# Fitting a nanobody to a charged and aromatic surface

The site on this Mesorhizobium flavodoxin-like fold domain-containing protein mixes aromatic rings with charged, mostly acidic side chains. A binder has to cover the rings without leaving buried charges short of partners. All structures and binding effects here are computed, and none was measured experimentally.

Target sequence: MRIFIVHAHPEPNSFNGALTRAAQGALSAAGHEVVVSDLYAMGFNPVSDRRNFTTVRDATHYRQQAEEANAAAHDGFAPDIQAEMDKLFWCDVLILQFPLWWFGLPAILKGWVDRVFASGGRIYGGGK

Starting nanobody: DVQLQESGGGSVQAGGSLTLSCTASGLTSGYNEVGWYRQAPGKERELIATIIGRYFTRYKDSVQGRFIITRDNTGDNTKSTVTLQMNRLKPEDTAVYYCNTRDSFTKEHTWGQGTRVTVSS

Predicted starting complex, target first:
Amino acid sequence: MRIFIVHAHPEPNSFNGALTRAAQGALSAAGHEVVVSDLYAMGFNPVSDRRNFTTVRDATHYRQQAEEANAAAHDGFAPDIQAEMDKLFWCDVLILQFPLWWFGLPAILKGWVDRVFASGGRIYGGGK
Amino acid sequence: DVQLQESGGGSVQAGGSLTLSCTASGLTSGYNEVGWYRQAPGKERELIATIIGRYFTRYKDSVQGRFIITRDNTGDNTKSTVTLQMNRLKPEDTAVYYCNTRDSFTKEHTWGQGTRVTVSS
């Protein structure tokens, strides 16, 4: 199987870091293809705004879903988002690996979900 | 129906370069994965490079660092051309080169007709 791990922990020697390495090792040994996005190591930008796009549908009024639909039709996603979407399209299984902090996801992972995973849904309707 | 057309094959001296192109027609939303395969005389067809989407590329070790797969996105999502830049060619690269796309839903492969590459010493 094609497995995509999105890893979100700032310390590579943490328990979460060890879990991701162990998962990658075990899955590879079982004959699976494994790709990892280490969001902290990548310096992944969690902010969702017009910087998500290289295209502009309406320069005078920002509507995120409309800009996403326009970007999907015109290959207009920013390179950082598009690179993650390519891996998302490739995979059979998505694993989100993160510590459970106080009340939810680490901010960087929530940003990944908001920018990448939500944008990925727009592509299914026509873009490849 | 999806159809793939390769171009750019030919003969070249060892150490030379060639650029192969794969142009797709009849695409639907399921055809985001494109691969280059090659088949030398008397050998099995082998996958040598893959591009998924725009930036996710994979290479066979024997071509890593010499071949570059890219996708041209010169306008809109209605046209896609995938290019294989082949550098520092060796006689063992002599083969028929095929482009291929895999439907994400059916998992079925569509093949081009192939383009011949001959590398002479």

Numbering is sequential along each chain, with no antibody scheme. Initially, binder CDR2 residues I52, R54, Y55 and F56 meet the target between D75 and W90, while binder N32 (CDR1) and S104 (CDR3) touch target F89. Salt bridges join binder E33 to target R2, and binder R58 to target E33. Each design modifies the current lead, beginning with this nanobody.

## Around target F89

Changing S to Q at position 29 and S to D at position 104 is predicted to be tolerated. Binder Q29 hydrogen bonds to the backbone of target G127, while position 104 loses target F89. Gain and loss may cancel, and neither change is kept.

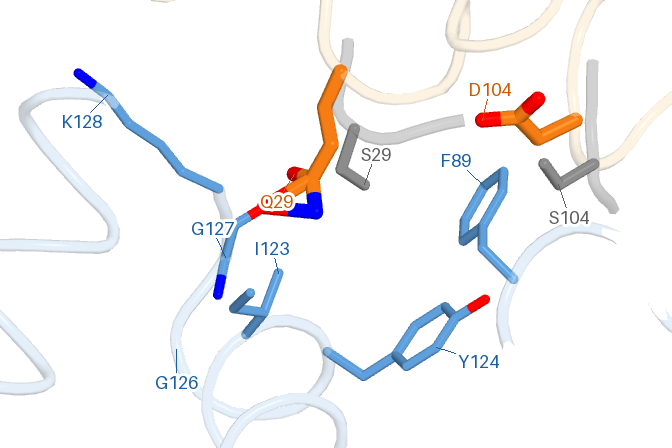
S to Q at 29 and S to D at 104, with old side chains gray, new ones orange, and target residues, including F89 and G127, blue. In every panel, a dashed line is a polar contact in that particular model; some don't hold up in repeat predictions, and the text doesn't count them.

I to L at position 52 with R to I at position 102 is predicted to be neutral, so the lead stands. Binder L52 adds target D86 and F89 to its W90 contact, and I102 removes a positive charge near target R2. The pose shifts, with binder Y31 replacing N32 against target F89, for no net benefit.

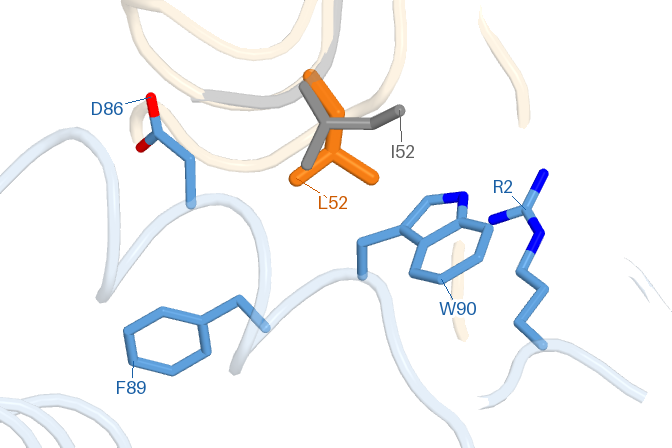
I to L at 52, with target R2, D86, F89 and W90.

## The target surface from D75 to W90

N to H at position 32 with Y to R at position 55 is predicted to be damaging. Binder Y55 lies against target P79, Q82 and A83 and makes a backbone hydrogen bond to D86, whereas neither new residue finds a lasting partner. The nanobody shifts, and its R54 also loses a backbone bond to target D86.

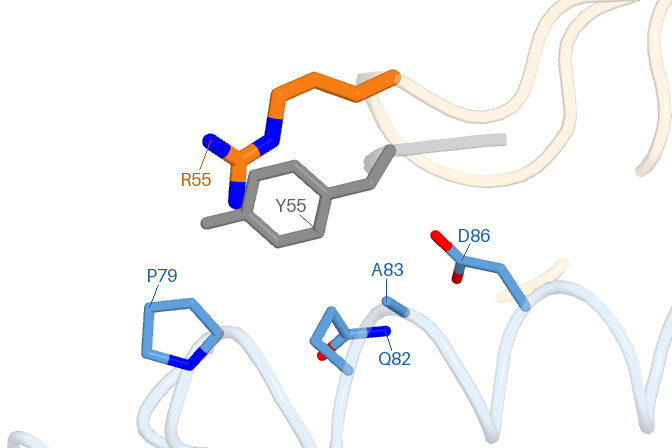
Y to R at 55, with target P79, Q82, A83 and D86.

Pairing Y to R at position 55 with R to T at position 102 is predicted to be severely damaging. No reliable pose emerges, so losing the tyrosine's contacts is only a possible cause.

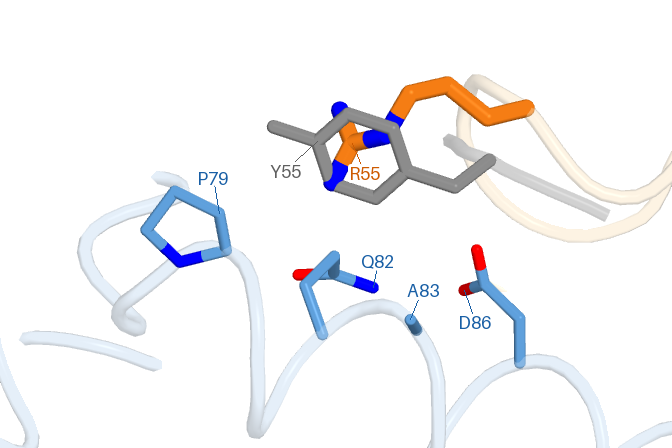
Y to R at 55, beside target P79, Q82, A83 and D86.

For N to D at position 32 with Y to R at position 55, the predicted effect is damaging. Binder R55 forms a salt bridge with target D75, but in a shifted pose where binder D32 lacks target F89, R54 loses its bond to target D86, and F56 leaves target V35 and K87. The ion pair apparently cannot repay those losses.

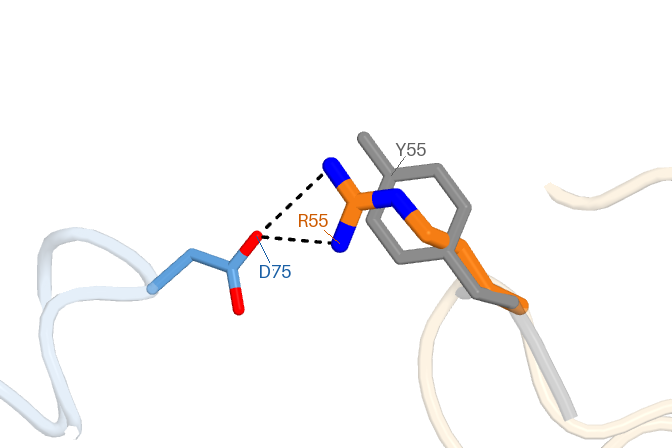
Y to R at 55 near target D75, with the old binder overlaid on the new pose.

F to L at position 56 and R to K at position 102 are predicted to be tolerated, without displacing the lead. Binder L56 gives up target V35, keeps K87 and W90, and gains a backbone bond to D86, while binder K102 has no stable partner. A smaller hydrophobic residue seems adequate at 56.

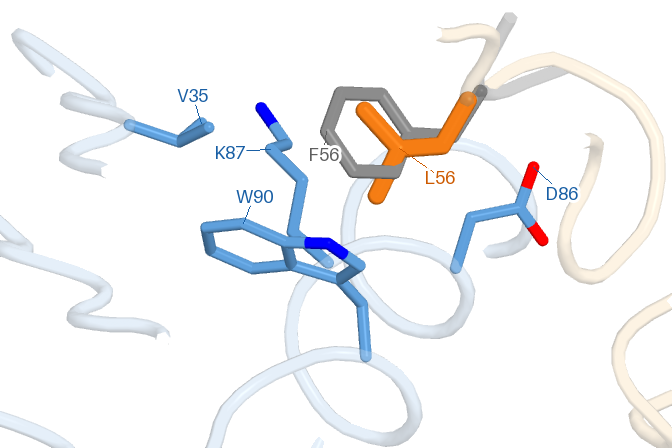
F to L at 56, with target V35, D86, K87 and W90.

Y to R at position 55 with H to K at position 109 is predicted to be damaging. Binder R55 only grazes target Q82 and D86, the pose moves, and binder R54 again loses its D86 bond. Position 109 makes no lasting contact in either form, which suggests that 55 is responsible.

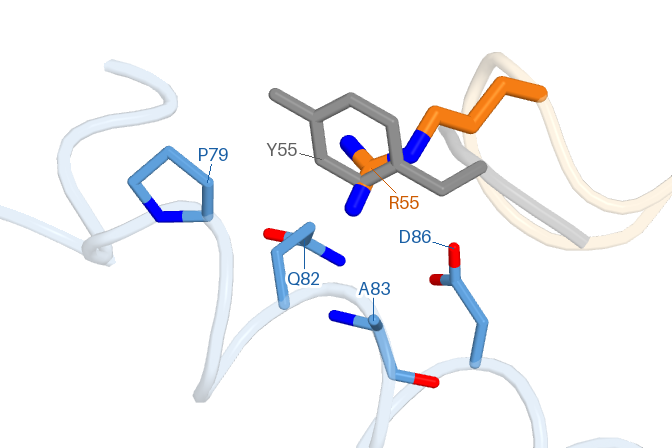
Y to R at 55, shown with target P79, Q82, A83 and D86.

## Binder CDR1 and its neighbouring loops

Y to I at position 31 with R to M at position 102 makes no appreciable predicted difference. Binder I31 gains target F89 as binder N32 loses it, and M102 only brushes target R2. Removing the like charge again brings no evident reward, and the lead stays.

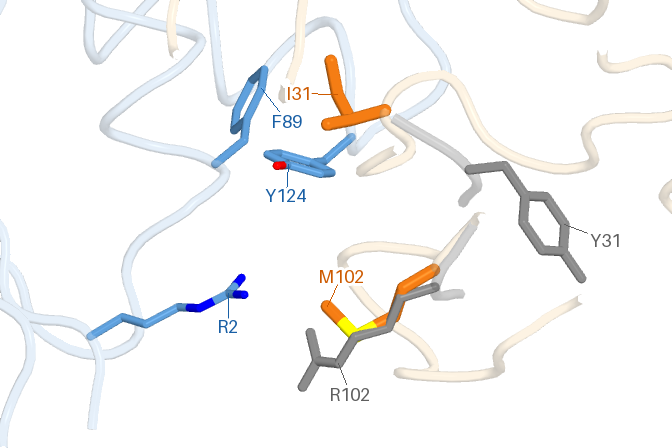
Y to I at 31 and R to M at 102 near target R2, F89 and Y124, with the old binder overlaid on the new pose.

S to G at position 29 with Y to I at position 31 is predicted to be tolerated. Neither position engages the target consistently before or after, and the changes are not carried forward.

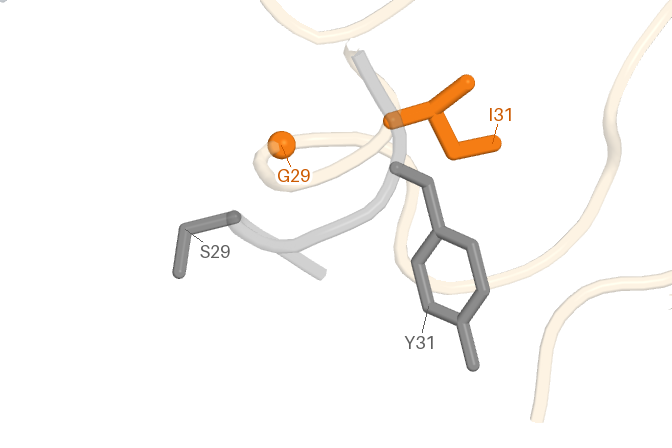
S to G at 29 and Y to I at 31, with the old binder overlaid on the new pose and no target residue close enough to draw.

G to D at position 30 with Y to V at position 55 is predicted to be strongly damaging. The complex cannot be modelled with confidence. Valine may be too short to replace the tyrosine's contacts, or aspartate may suit the acidic surface poorly.

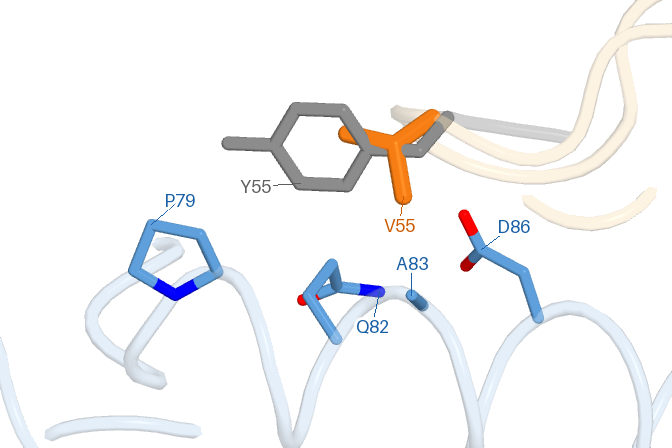
Y to V at 55, with target P79, Q82, A83 and D86.

With E to L at position 33 and Y to F at position 55, the predicted damage is also large, and no dependable pose results. Phenylalanine retains the ring, so suspicion falls on removing binder E33's salt bridge to target R2, though neither change is tested alone.

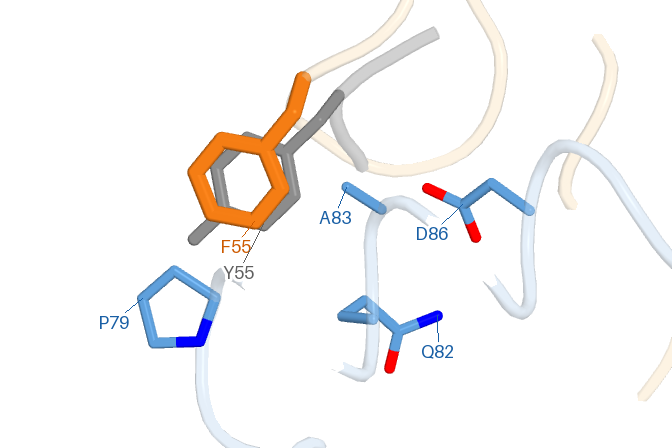
Y to F at 55, with target P79, Q82, A83 and D86.

## Target W90 and the F89 patch

N to W at position 32 with F to I at position 56 is predicted to be damaging. The placement becomes uncertain, so contacts cannot explain the result. Tryptophan might crowd target F89, or β-branched isoleucine might fit poorly against target K87 and W90.

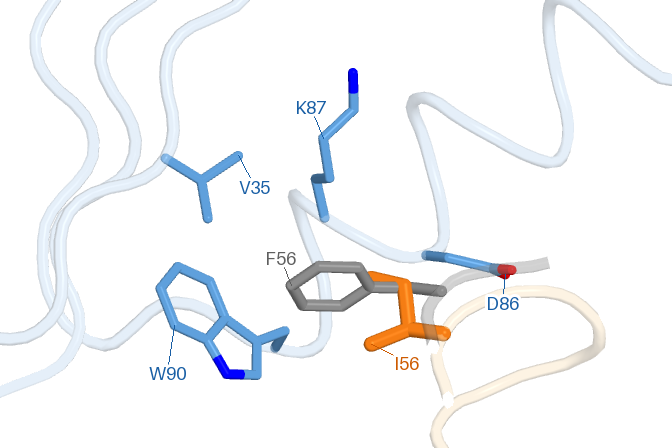
F to I at 56, with target V35, D86, K87 and W90.

I to S at position 52 with K to R at position 107 is predicted to be advantageous, and this design becomes the current lead. Binder S52 still touches target W90, while R107 turns a marginal contact with target D92 into a salt bridge, plausibly because guanidinium reaches further and pairs well with a carboxylate. In the adjusted pose, binder Y31 hydrogen bonds to target D75 and binder N32 leaves target F89. Either change could drive the gain.

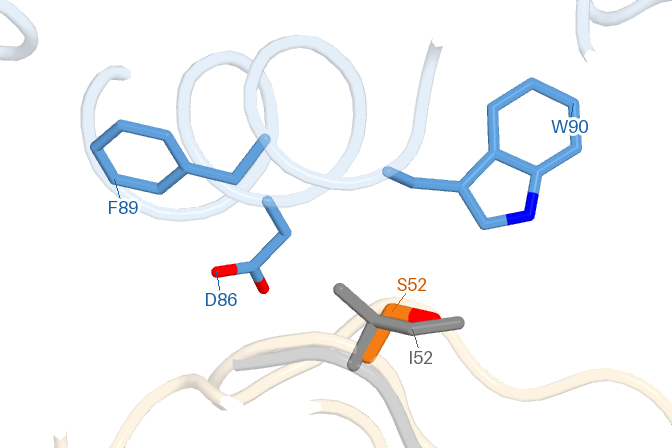
I to S at 52, with target D86, F89 and W90.

Y to F at position 31 and S to A at position 104 are together predicted to be advantageous, and both are kept. Binder position 31 trades its hydrogen bond to target D75 for a seat against M85, D86, F89 and I123. Without a hydroxyl to satisfy, the ring probably enters this largely nonpolar patch more easily. Binder A104 skims target F89 and binder F105 now rests on it, so CDR3 may contribute too.

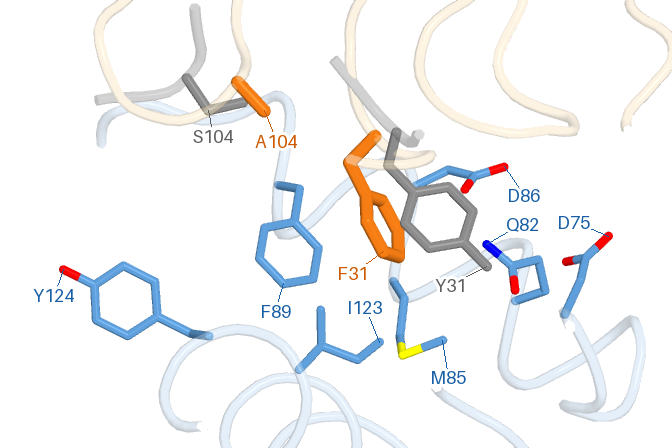
Y to F at 31 and S to A at 104, with target D75, M85, D86, F89 and I123.

## Binder CDR2 and the acids E33 and D75 of the target

G to Y at position 53 with R to D at position 58 is predicted to be severely damaging, leaving no trustworthy pose. In the lead, binder R58 pairs with target E33 and leans on W90, so aspartate would likely turn attraction into repulsion. Tyrosine may also lack room where the glycine approaches target D86.

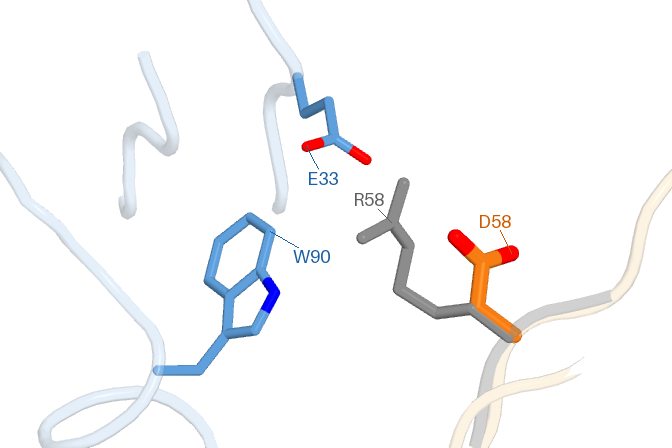
R to D at 58 near target E33 and W90, with the variant overlaid on the earlier pose.

Y to R at position 55 with T to I at position 57 is predicted to be advantageous, giving a new lead. Binder R55 gives up the tyrosine's packing but bridges to target D75 while retaining the backbone bond to D86. Binder F31 and R54 also reach target A72. Earlier R55 designs lost the D86 bond or had no reliable pose, so the intervening changes may now steady the loop. Binder I57 could also help indirectly, although it has no persistent target contact.

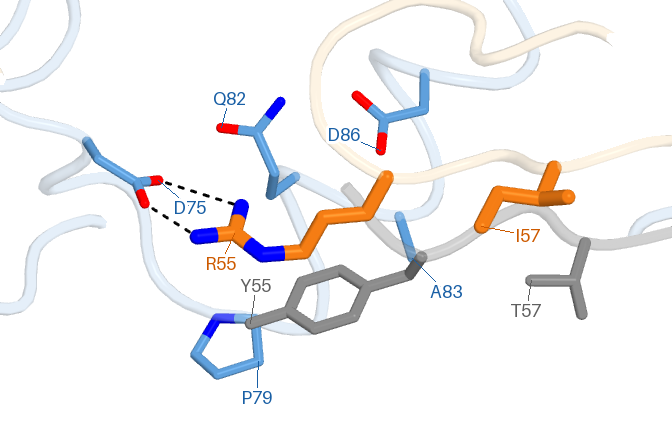
Y to R at 55 and T to I at 57, with target D75, P79, Q82, A83 and D86.

F to Y at position 56 with R to I at position 58 is predicted to be damaging, and the lead is retained. Binder Y56 gains a backbone bond to target D86 but loses V35, while binder I58 touches target W90 and cannot bridge to E33. The missing ion pair is a plausible cause, consistent with the aspartate design.

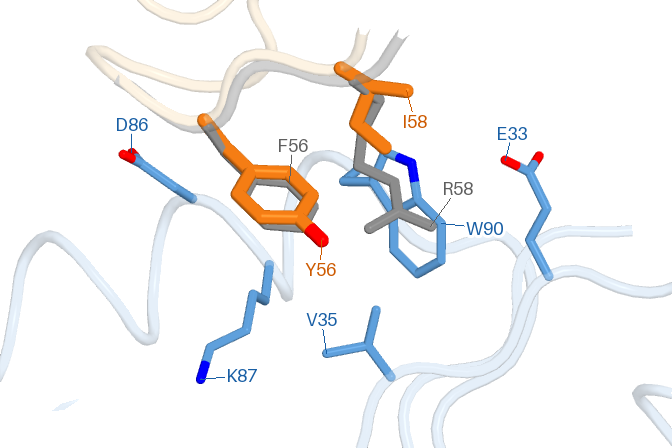
F to Y at 56 and R to I at 58, with target E33, V35, D86, K87 and W90.

## The whole interface

The best design carries F31, S52, R55, I57, A104 and R107. It is predicted to be far better than the start, with a confidently modelled interface.

Final sequence: DVQLQESGGGSVQAGGSLTLSCTASGLTSGFNEVGWYRQAPGKERELIATISGRRFIRYKDSVQGRFIITRDNTGDNTKSTVTLQMNRLKPEDTAVYYCNTRDAFTREHTWGQGTRVTVSS

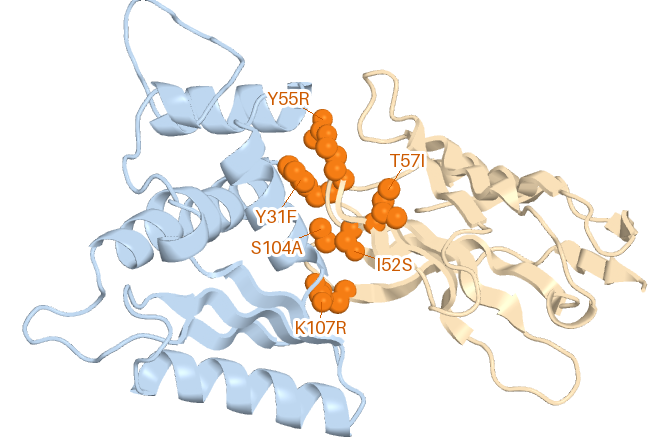
The final complex, with the target pale blue, the binder pale orange and side chains that differ from the start as orange spheres.

The predictions favor hydrophobic contacts bordered by matched charges. Binder F31 covers target M85, F89 and I123, with binder A104 and F105 against target F89 and Y124. Binder position 56 suits phenylalanine or leucine against target K87 and W90, and a small serine suffices at 52. Around them, binder arginines 54 and 55 pair with target D75, 58 with target E33 and 107 with target D92, while binder E33 answers target R2.

The predictions disfavor designs that remove the charges at binder 33 or 58, or add bulk at 32 or 53, although each of these was tried only alongside another change. They favor arginine at binder 55 only where CDR2 keeps its backbone hydrogen bonds to target D86.